Side-chain choices in a minibinder for a GYD domain-containing protein

Target, a GYD domain-containing protein: MRTLLQVELDTEASNKLISNGELQQTMGELMGTLKPEAAYFYAMNGHRAMTLVVDLPDESSIVTACEPFWLTLQARVTAVPCMNADDLTSGLGRLPRA

Starting minibinder, 94 residues: GLRTILIKVKELEIPVDEDDDDEDEEDARLRVRLTLFEDDDGNNSFILEFRLLEGSNKQANEFIAEADVLFWQFFFNTEVNIESAAAFFDDLVN

Backbone model:
């Protein structure tokens, strides 16, 4: 299921990973695991932030997707189902004709 | 509200490494987009976007991870404006 992950990194934890040179390896492992179809990097509320669009096979995959963010990056994570344009078109095509 | 003052876009082809044993790896086509915004007070913000248009491989994932770090170093250590953001983007994708 296509899922939108909104992530705000903890300032101290992310500063530590940047300053010790470990952020690239941490993000490389996350990208390799999540294999996002899209990634967005920005600042929000004074935090390093990202949005990732990922395919999670089931609800339990939320835990495995979020745990590295929670433990390593001490992040706030929000996970919501989402649609791309094709998903929306497909869904609309299944609606009864008015 | 926010006004868009710069958009930079590049599509990259990232081939799979010939020595890679993973059969799930494919040549990737990646779109990189930088958008710079200005608010009513003249403050700048921007978003760096990566979208896999086709394929996936670990080289593309590693590029995204490296770009993330470079983005944060740029964002927090540089005066962000049209000229510096355009230069950052051009250095990243060229």
């Amino acid at each position: 299921m296509r899922t939108l992950l909104q992530v705000e990194l903890d300032t101290e934890a992310s500063n530590k990973l940047i300053s010790n040179g470990e952020l690239q390896q941490t993000m490389g492992e996350l990208m390799g695991t999540l294999k996002p179809e899209a990634a967005y990097f920005y600042a929000m509320n004074g935090h390093r932030a990202m949005t990732l669009v990922v395919d999670l096979p089931d609800e339990s995959s939320i835990v495995t997707a979020c745990e590295p963010f929670w433990l390593t990056l001490q992040a706030r994570v929000t996970a919501v189902p989402c649609m791309n344009a094709d998903d929306l078109t497909s869904g609309l095509g299944r609606l009864p004709r008015a | 509200g926010l006004r868009t003052i710069l958009i930079k876009v590049k599509e990259l082809e990232i081939p799979v490494d010939e020595d890679d044993d993973d059969e799930d790896e494919e040549d990737a086509r990646l779109r990189v987009r930088l958008t710079l915004f200005e608010d009513d007070d003249g403050n700048n913000s921007f978003i760096l976007e990566f979208r896999l248009l086709e394929g996936s491989n670990k080289q593309a994932n590693e590029f995204i991870a490296e770009a993330d770090v470079l983005f944060w170093q740029f964002f927090f250590n540089t005066e962000v404006n049209i000229e510096s953001a355009a230069a950052f983007f051009d250095d990243l994708v060229n």

The site has two parts. Binder strand 3 pairs with a target strand through backbone hydrogen bonds to E37, A39 and F41. Binder helix 1 lies across a largely hydrophobic target surface, which includes helical residues L23, M27 and M31 and strand residues F41, Y42 and A43.

All structures and binding changes here are computational predictions, with nothing measured in the lab. Each round makes a substitution in the binder and compares the result with the current lead, the best design so far.

1. I47L, on strand 3, is predicted to be neutral. Leucine rests against target Y40 and Y42 just as isoleucine does, so either aliphatic shape seems to suit these rings. The starting design remains the current lead.

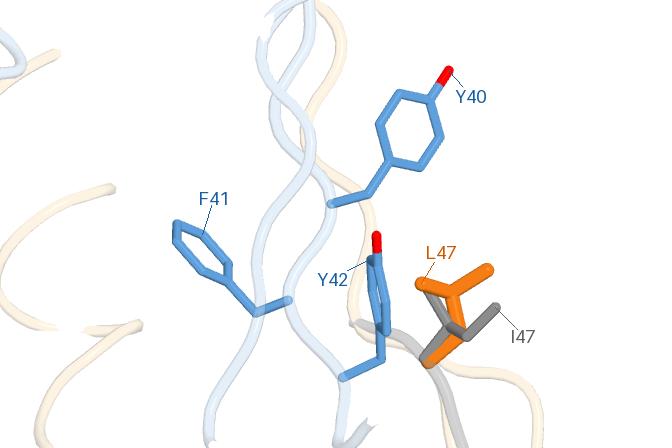
Binder I47L, with the old side chain in gray, the new one in orange, and target Y40, F41 and Y42 in blue. Dashes in these pictures mark polar contacts in a single prediction; the text counts only contacts that most of the models share.

2. W72V, on helix 1, is predicted to be strongly deleterious. Tryptophan contacts target Y42, A43 and R48, whereas the valine variant cannot be placed reliably on the target. A small side chain probably cannot replace the broad indole surface.

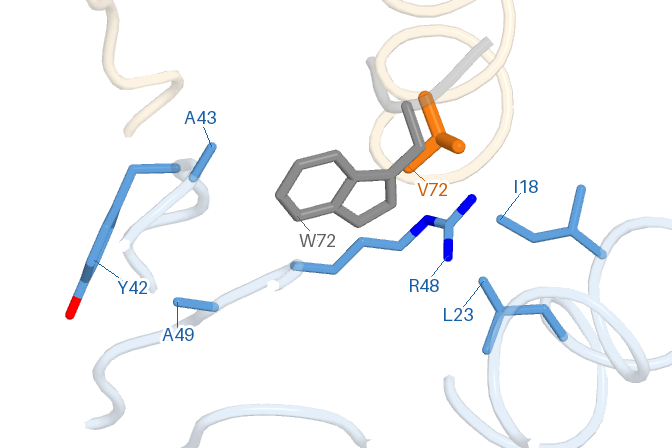
W72V laid onto the earlier design's pose, near target Y42, A43 and R48.

3. For F50I, on strand 3, the prediction is beneficial. The backbone hydrogen bond to target A39 persists, while contact with target F41 is lost. Binder L48 now meets that ring and binder W72 reaches target A49, suggesting that a smaller residue lets others settle. F50I joins the current lead.

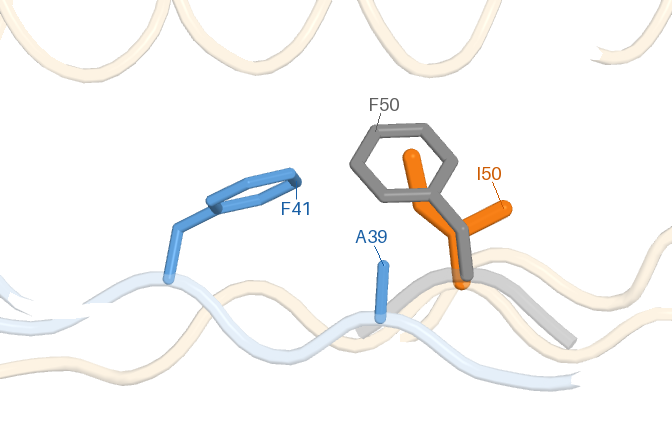
F50I beside target A39 and F41.

4. A65E is predicted to be strongly deleterious. This helix alanine sits against target M27 and M31, and with glutamate no dependable binding arrangement emerges. The likely problem is a longer, charged side chain in a tight, nonpolar space.

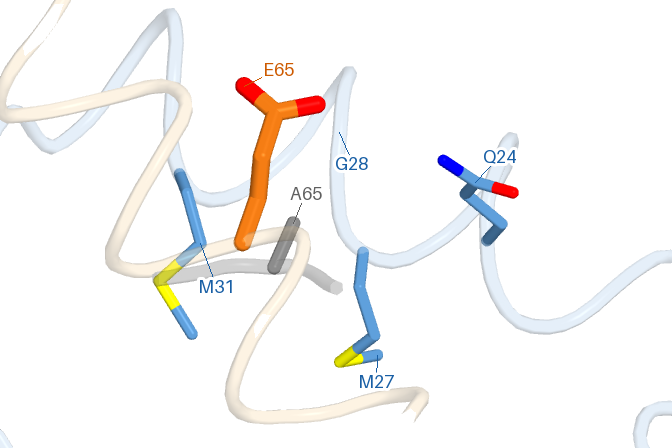
A65E with target Q24, M27, G28 and M31.

5. On strand 3, R51E comes out as deleterious in the prediction. Arginine only grazes target E37 and A38. Glutamate forms a hydrogen bond to target Y40, but binder E49 loses its own bond to that tyrosine. Adding negative charge near these acidic residues may also be unfavorable.

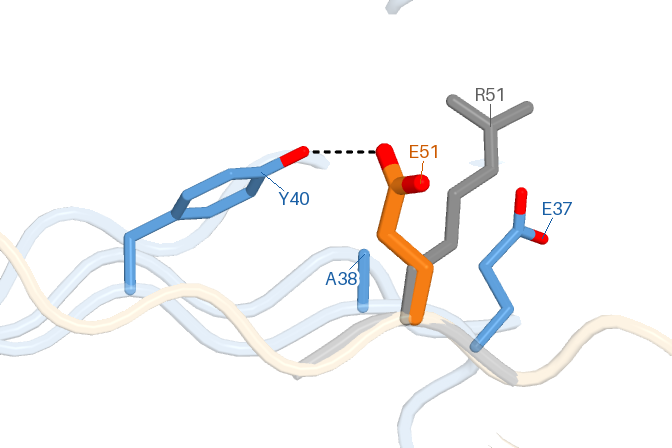
R51E near target E37, A38 and Y40.

6. F75L, on helix 1, is predicted to be beneficial. Phenylalanine touches target A43, and leucine reaches target Y42 as well. Binder I50, R51 and W72 gain contacts with target F41, A38 and L9, respectively, while binder N61, A65 and F71 give up some packing. The benefit may lie in this wider adjustment. The current lead becomes F50I+F75L.

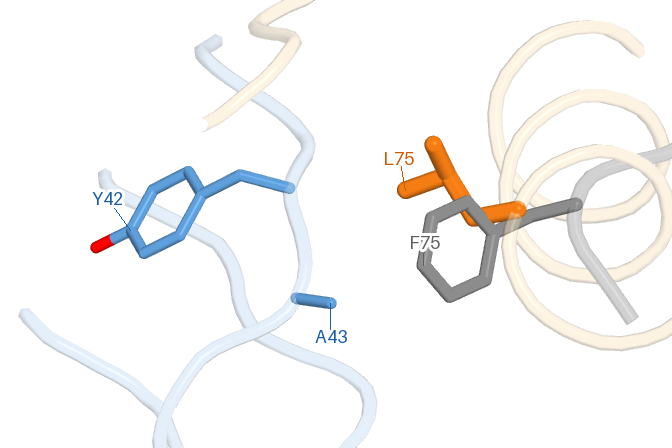
F75L beside target Y42 and A43.

7. A strongly deleterious effect is predicted for I47T. Isoleucine spans target Y40 and Y42, but threonine retains only Y42. Among other shifts, binder W72 loses target L9 and L23. Threonine may be too short and polar to cover both rings.

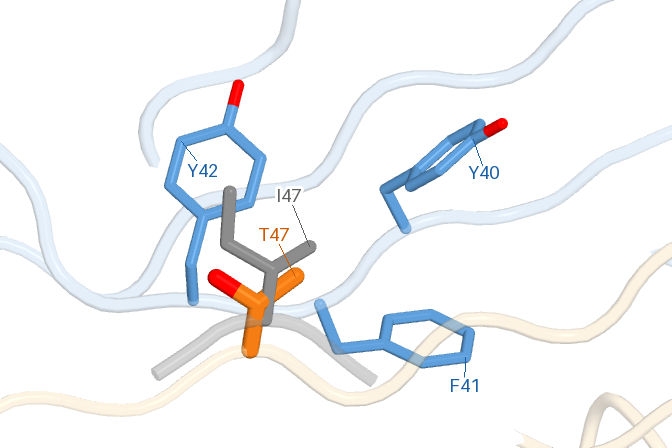
I47T with target Y40, F41 and Y42.

8. I47Q is predicted to be strongly deleterious. Glutamine keeps target Y40 but loses Y42, and binder R51 no longer hydrogen-bonds to target Y40. Since leucine is tolerated and both polar replacements fare badly, this strand position appears to need hydrophobic character.

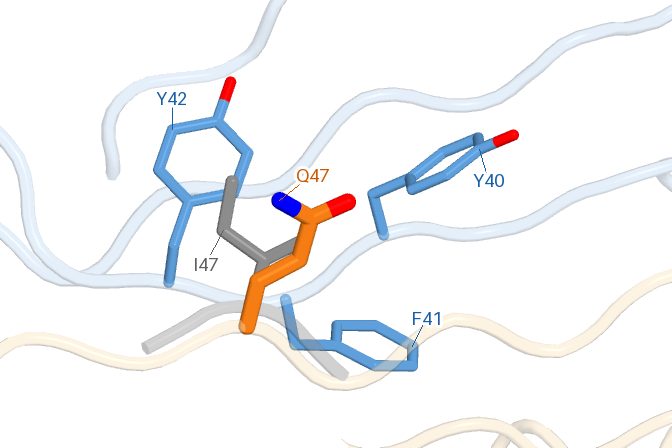
I47Q with target Y40, F41 and Y42.

9. For L48G, on strand 3, the predicted effect is strongly deleterious. Leucine engages target F41 through both a backbone hydrogen bond and packing, and the glycine variant yields no trustworthy complex. Glycine removes the side chain and adds flexibility, which could loosen the strand pairing.

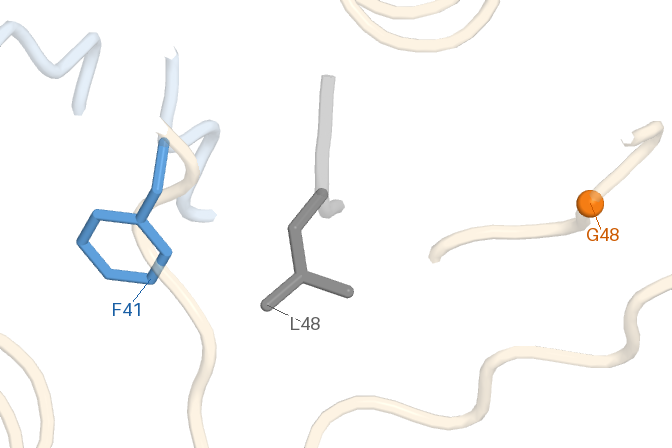
L48G laid onto the earlier design's pose, beside target F41.

10. I64V, on helix 1, is predicted to be strongly deleterious. Both residues touch target M31 and F41, so the local contacts do not explain the size of the effect. Elsewhere, binder I50 loses target F41, and binder W72 loses its hydrogen bonds to the backbone of target Y42 and A49. Perhaps the shorter side chain shifts how the helix sits.

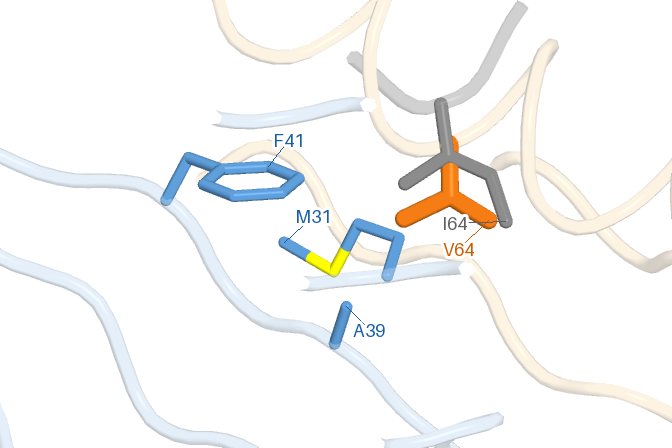
I64V near target M31, A39 and F41.

11. W72V, now made on F50I+F75L, is predicted to be strongly deleterious. Tryptophan nestles among target L9, L23, F41, R48, A49 and M50 and hydrogen-bonds to the target backbone. Valine touches only target I18, L23 and R48, and its side chain has no hydrogen-bond donor. Both bulk and polar anchoring probably matter.

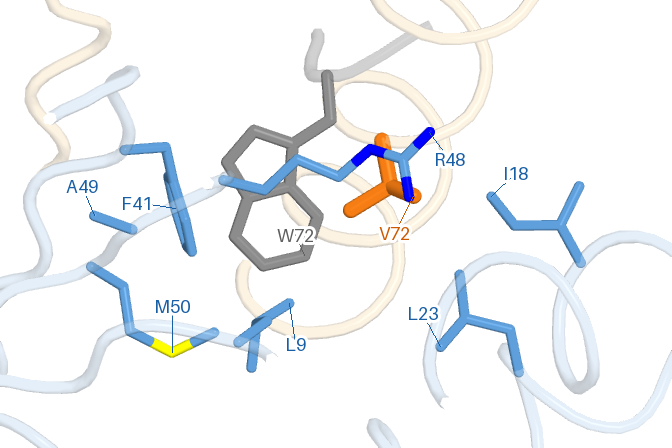
W72V among target L9, I18, L23, F41, R48, A49 and M50.

12. D68M, on helix 1, is predicted to be beneficial. Methionine keeps aspartate's contacts with target M27 and F41 and adds target L23, while binder R51 gains a salt bridge to target E37. A flexible, nonpolar chain plausibly suits this hydrophobic patch better than a carboxylate, which is costly to strip of water. The current lead becomes F50I+D68M+F75L.

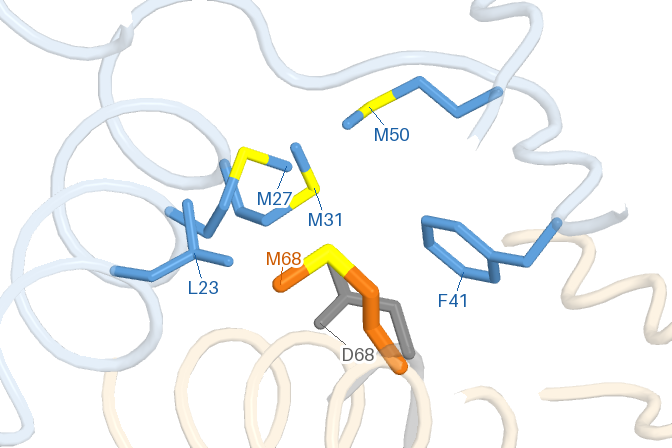
D68M among target L23, M27, M31, F41 and M50.

13. The prediction for F76D, on helix 1, is neutral. Phenylalanine lies against target A43 and R48, whereas aspartate forms a salt bridge with that arginine. Charge pairing seems to offset the lost packing, and the current lead keeps F76.

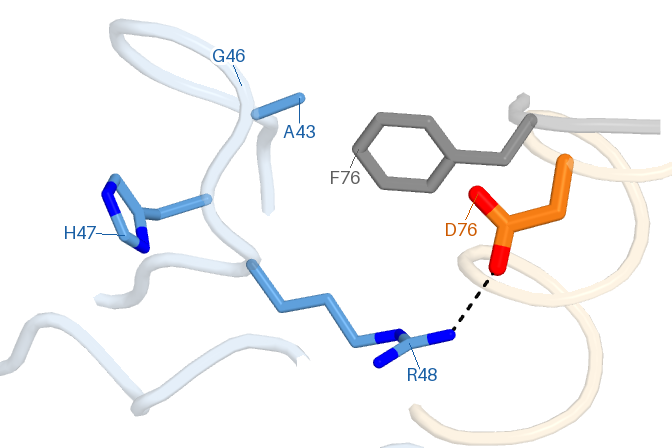
F76D near target A43, G46, H47 and R48.

14. L48I is predicted to be deleterious. Isoleucine preserves both the backbone hydrogen bond and the packing with target F41, so the contacts offer no clear explanation. Branching closer to the backbone may fit less well here.

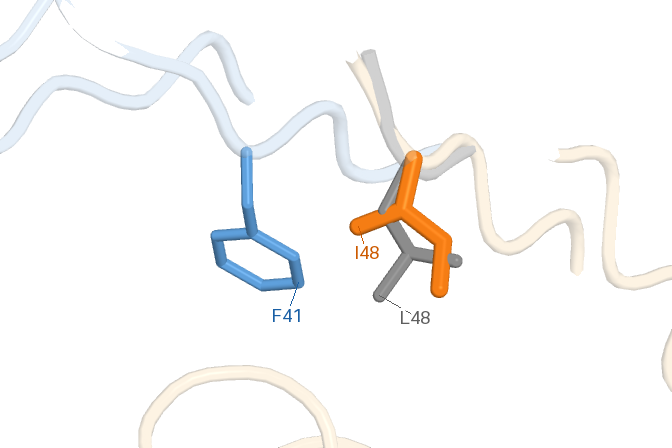
L48I beside target F41.

15. On helix 1, E66S is predicted to be neutral. Glutamate touches target Q24, while serine makes no lasting contact with the target. That interaction apparently contributes little, and the current lead is unchanged.

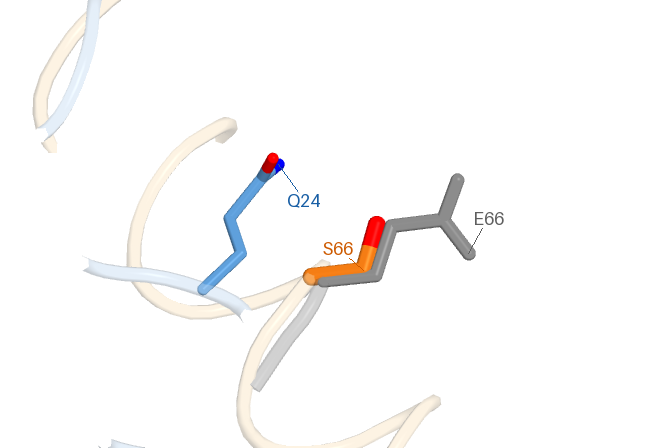
E66S beside target Q24.

16. A deleterious outcome is predicted for E49V, on strand 3. Valine still leans on target Y40 but cannot make glutamate's hydrogen bond to it. The salt bridge from binder R51 to target E37 also disappears, suggesting that these polar interactions support one another.

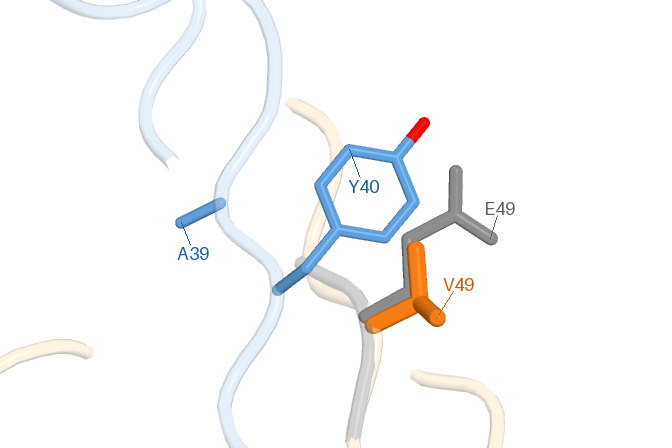
E49V with target A39 and Y40.

17. W72M is predicted to be deleterious. Methionine retains target F41 and R48 but loses target L9, A49 and M50, along with the hydrogen bond to the backbone of target Y42. Binder R51 also loses its salt bridge. A long hydrophobic chain seems to replace the indole only in part.

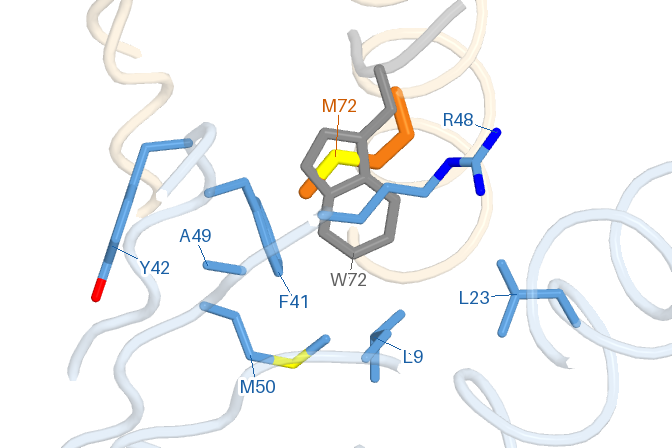
W72M among target L9, F41, Y42, R48, A49 and M50.

18. For L75Y, the predicted effect is neutral. In the current lead, leucine only brushes target Y42 and A43, and tyrosine settles against A43. The larger ring brings no evident advantage, so leucine stays.

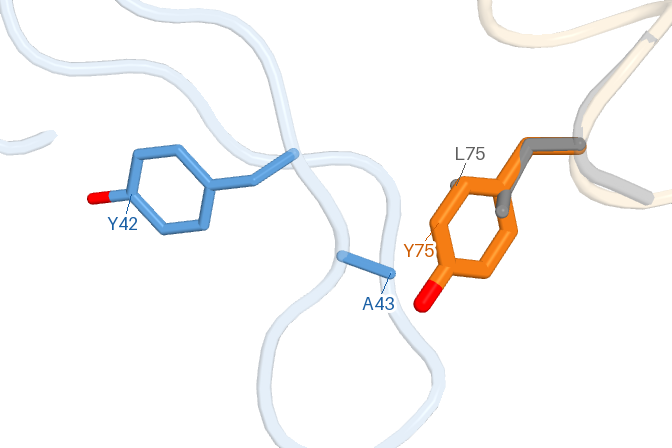
L75Y beside target Y42 and A43.

The best design overall is F50I+D68M+F75L, which is predicted to bind far better than the starting design, with a confidently modelled interface.

Final sequence: GLRTILIKVKELEIPVDEDDDDEDEEDARLRVRLTLFEDDDGNNSFILEIRLLEGSNKQANEFIAEAMVLFWQFLFNTEVNIESAAAFFDDLVN

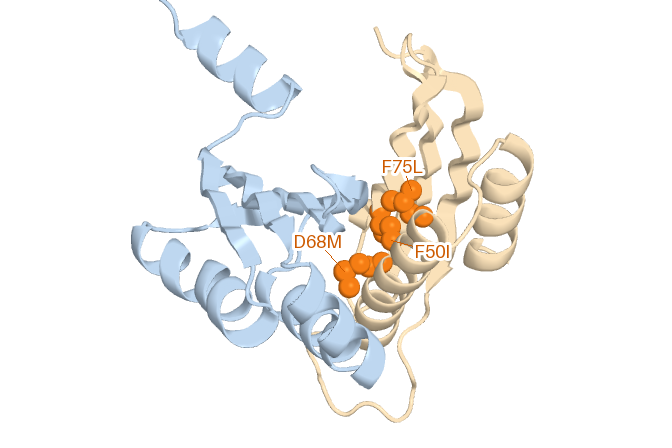
The final complex, with the target in pale blue, the binder in pale orange, and side chains that differ from the start as orange spheres.

Against this target, the predictions favor a binder strand whose backbone at positions 48, 50 and 52 pairs with target F41, A39 and E37. On that strand they favor isoleucine or leucine at 47 beside the target tyrosines, leucine at 48, and isoleucine over phenylalanine at 50. Binder E49 and R51 supply the preferred polar partners for target Y40 and E37.

On the binder helix, the favored face is hydrophobic and closely sized: isoleucine at 64, alanine at 65 and methionine at 68 together cover target L23, M27, M31 and F41. Tryptophan at 72 combines broad packing with a hydrogen bond to the target backbone. There is more latitude at binder positions 66 (glutamate or serine), 75 (leucine or tyrosine) and 76 (phenylalanine or aspartate).

The predictions argue against polar residues at binder position 47, glycine or isoleucine at 48, valine at 49, glutamate at 51 or 65, and smaller side chains at 64 or 72.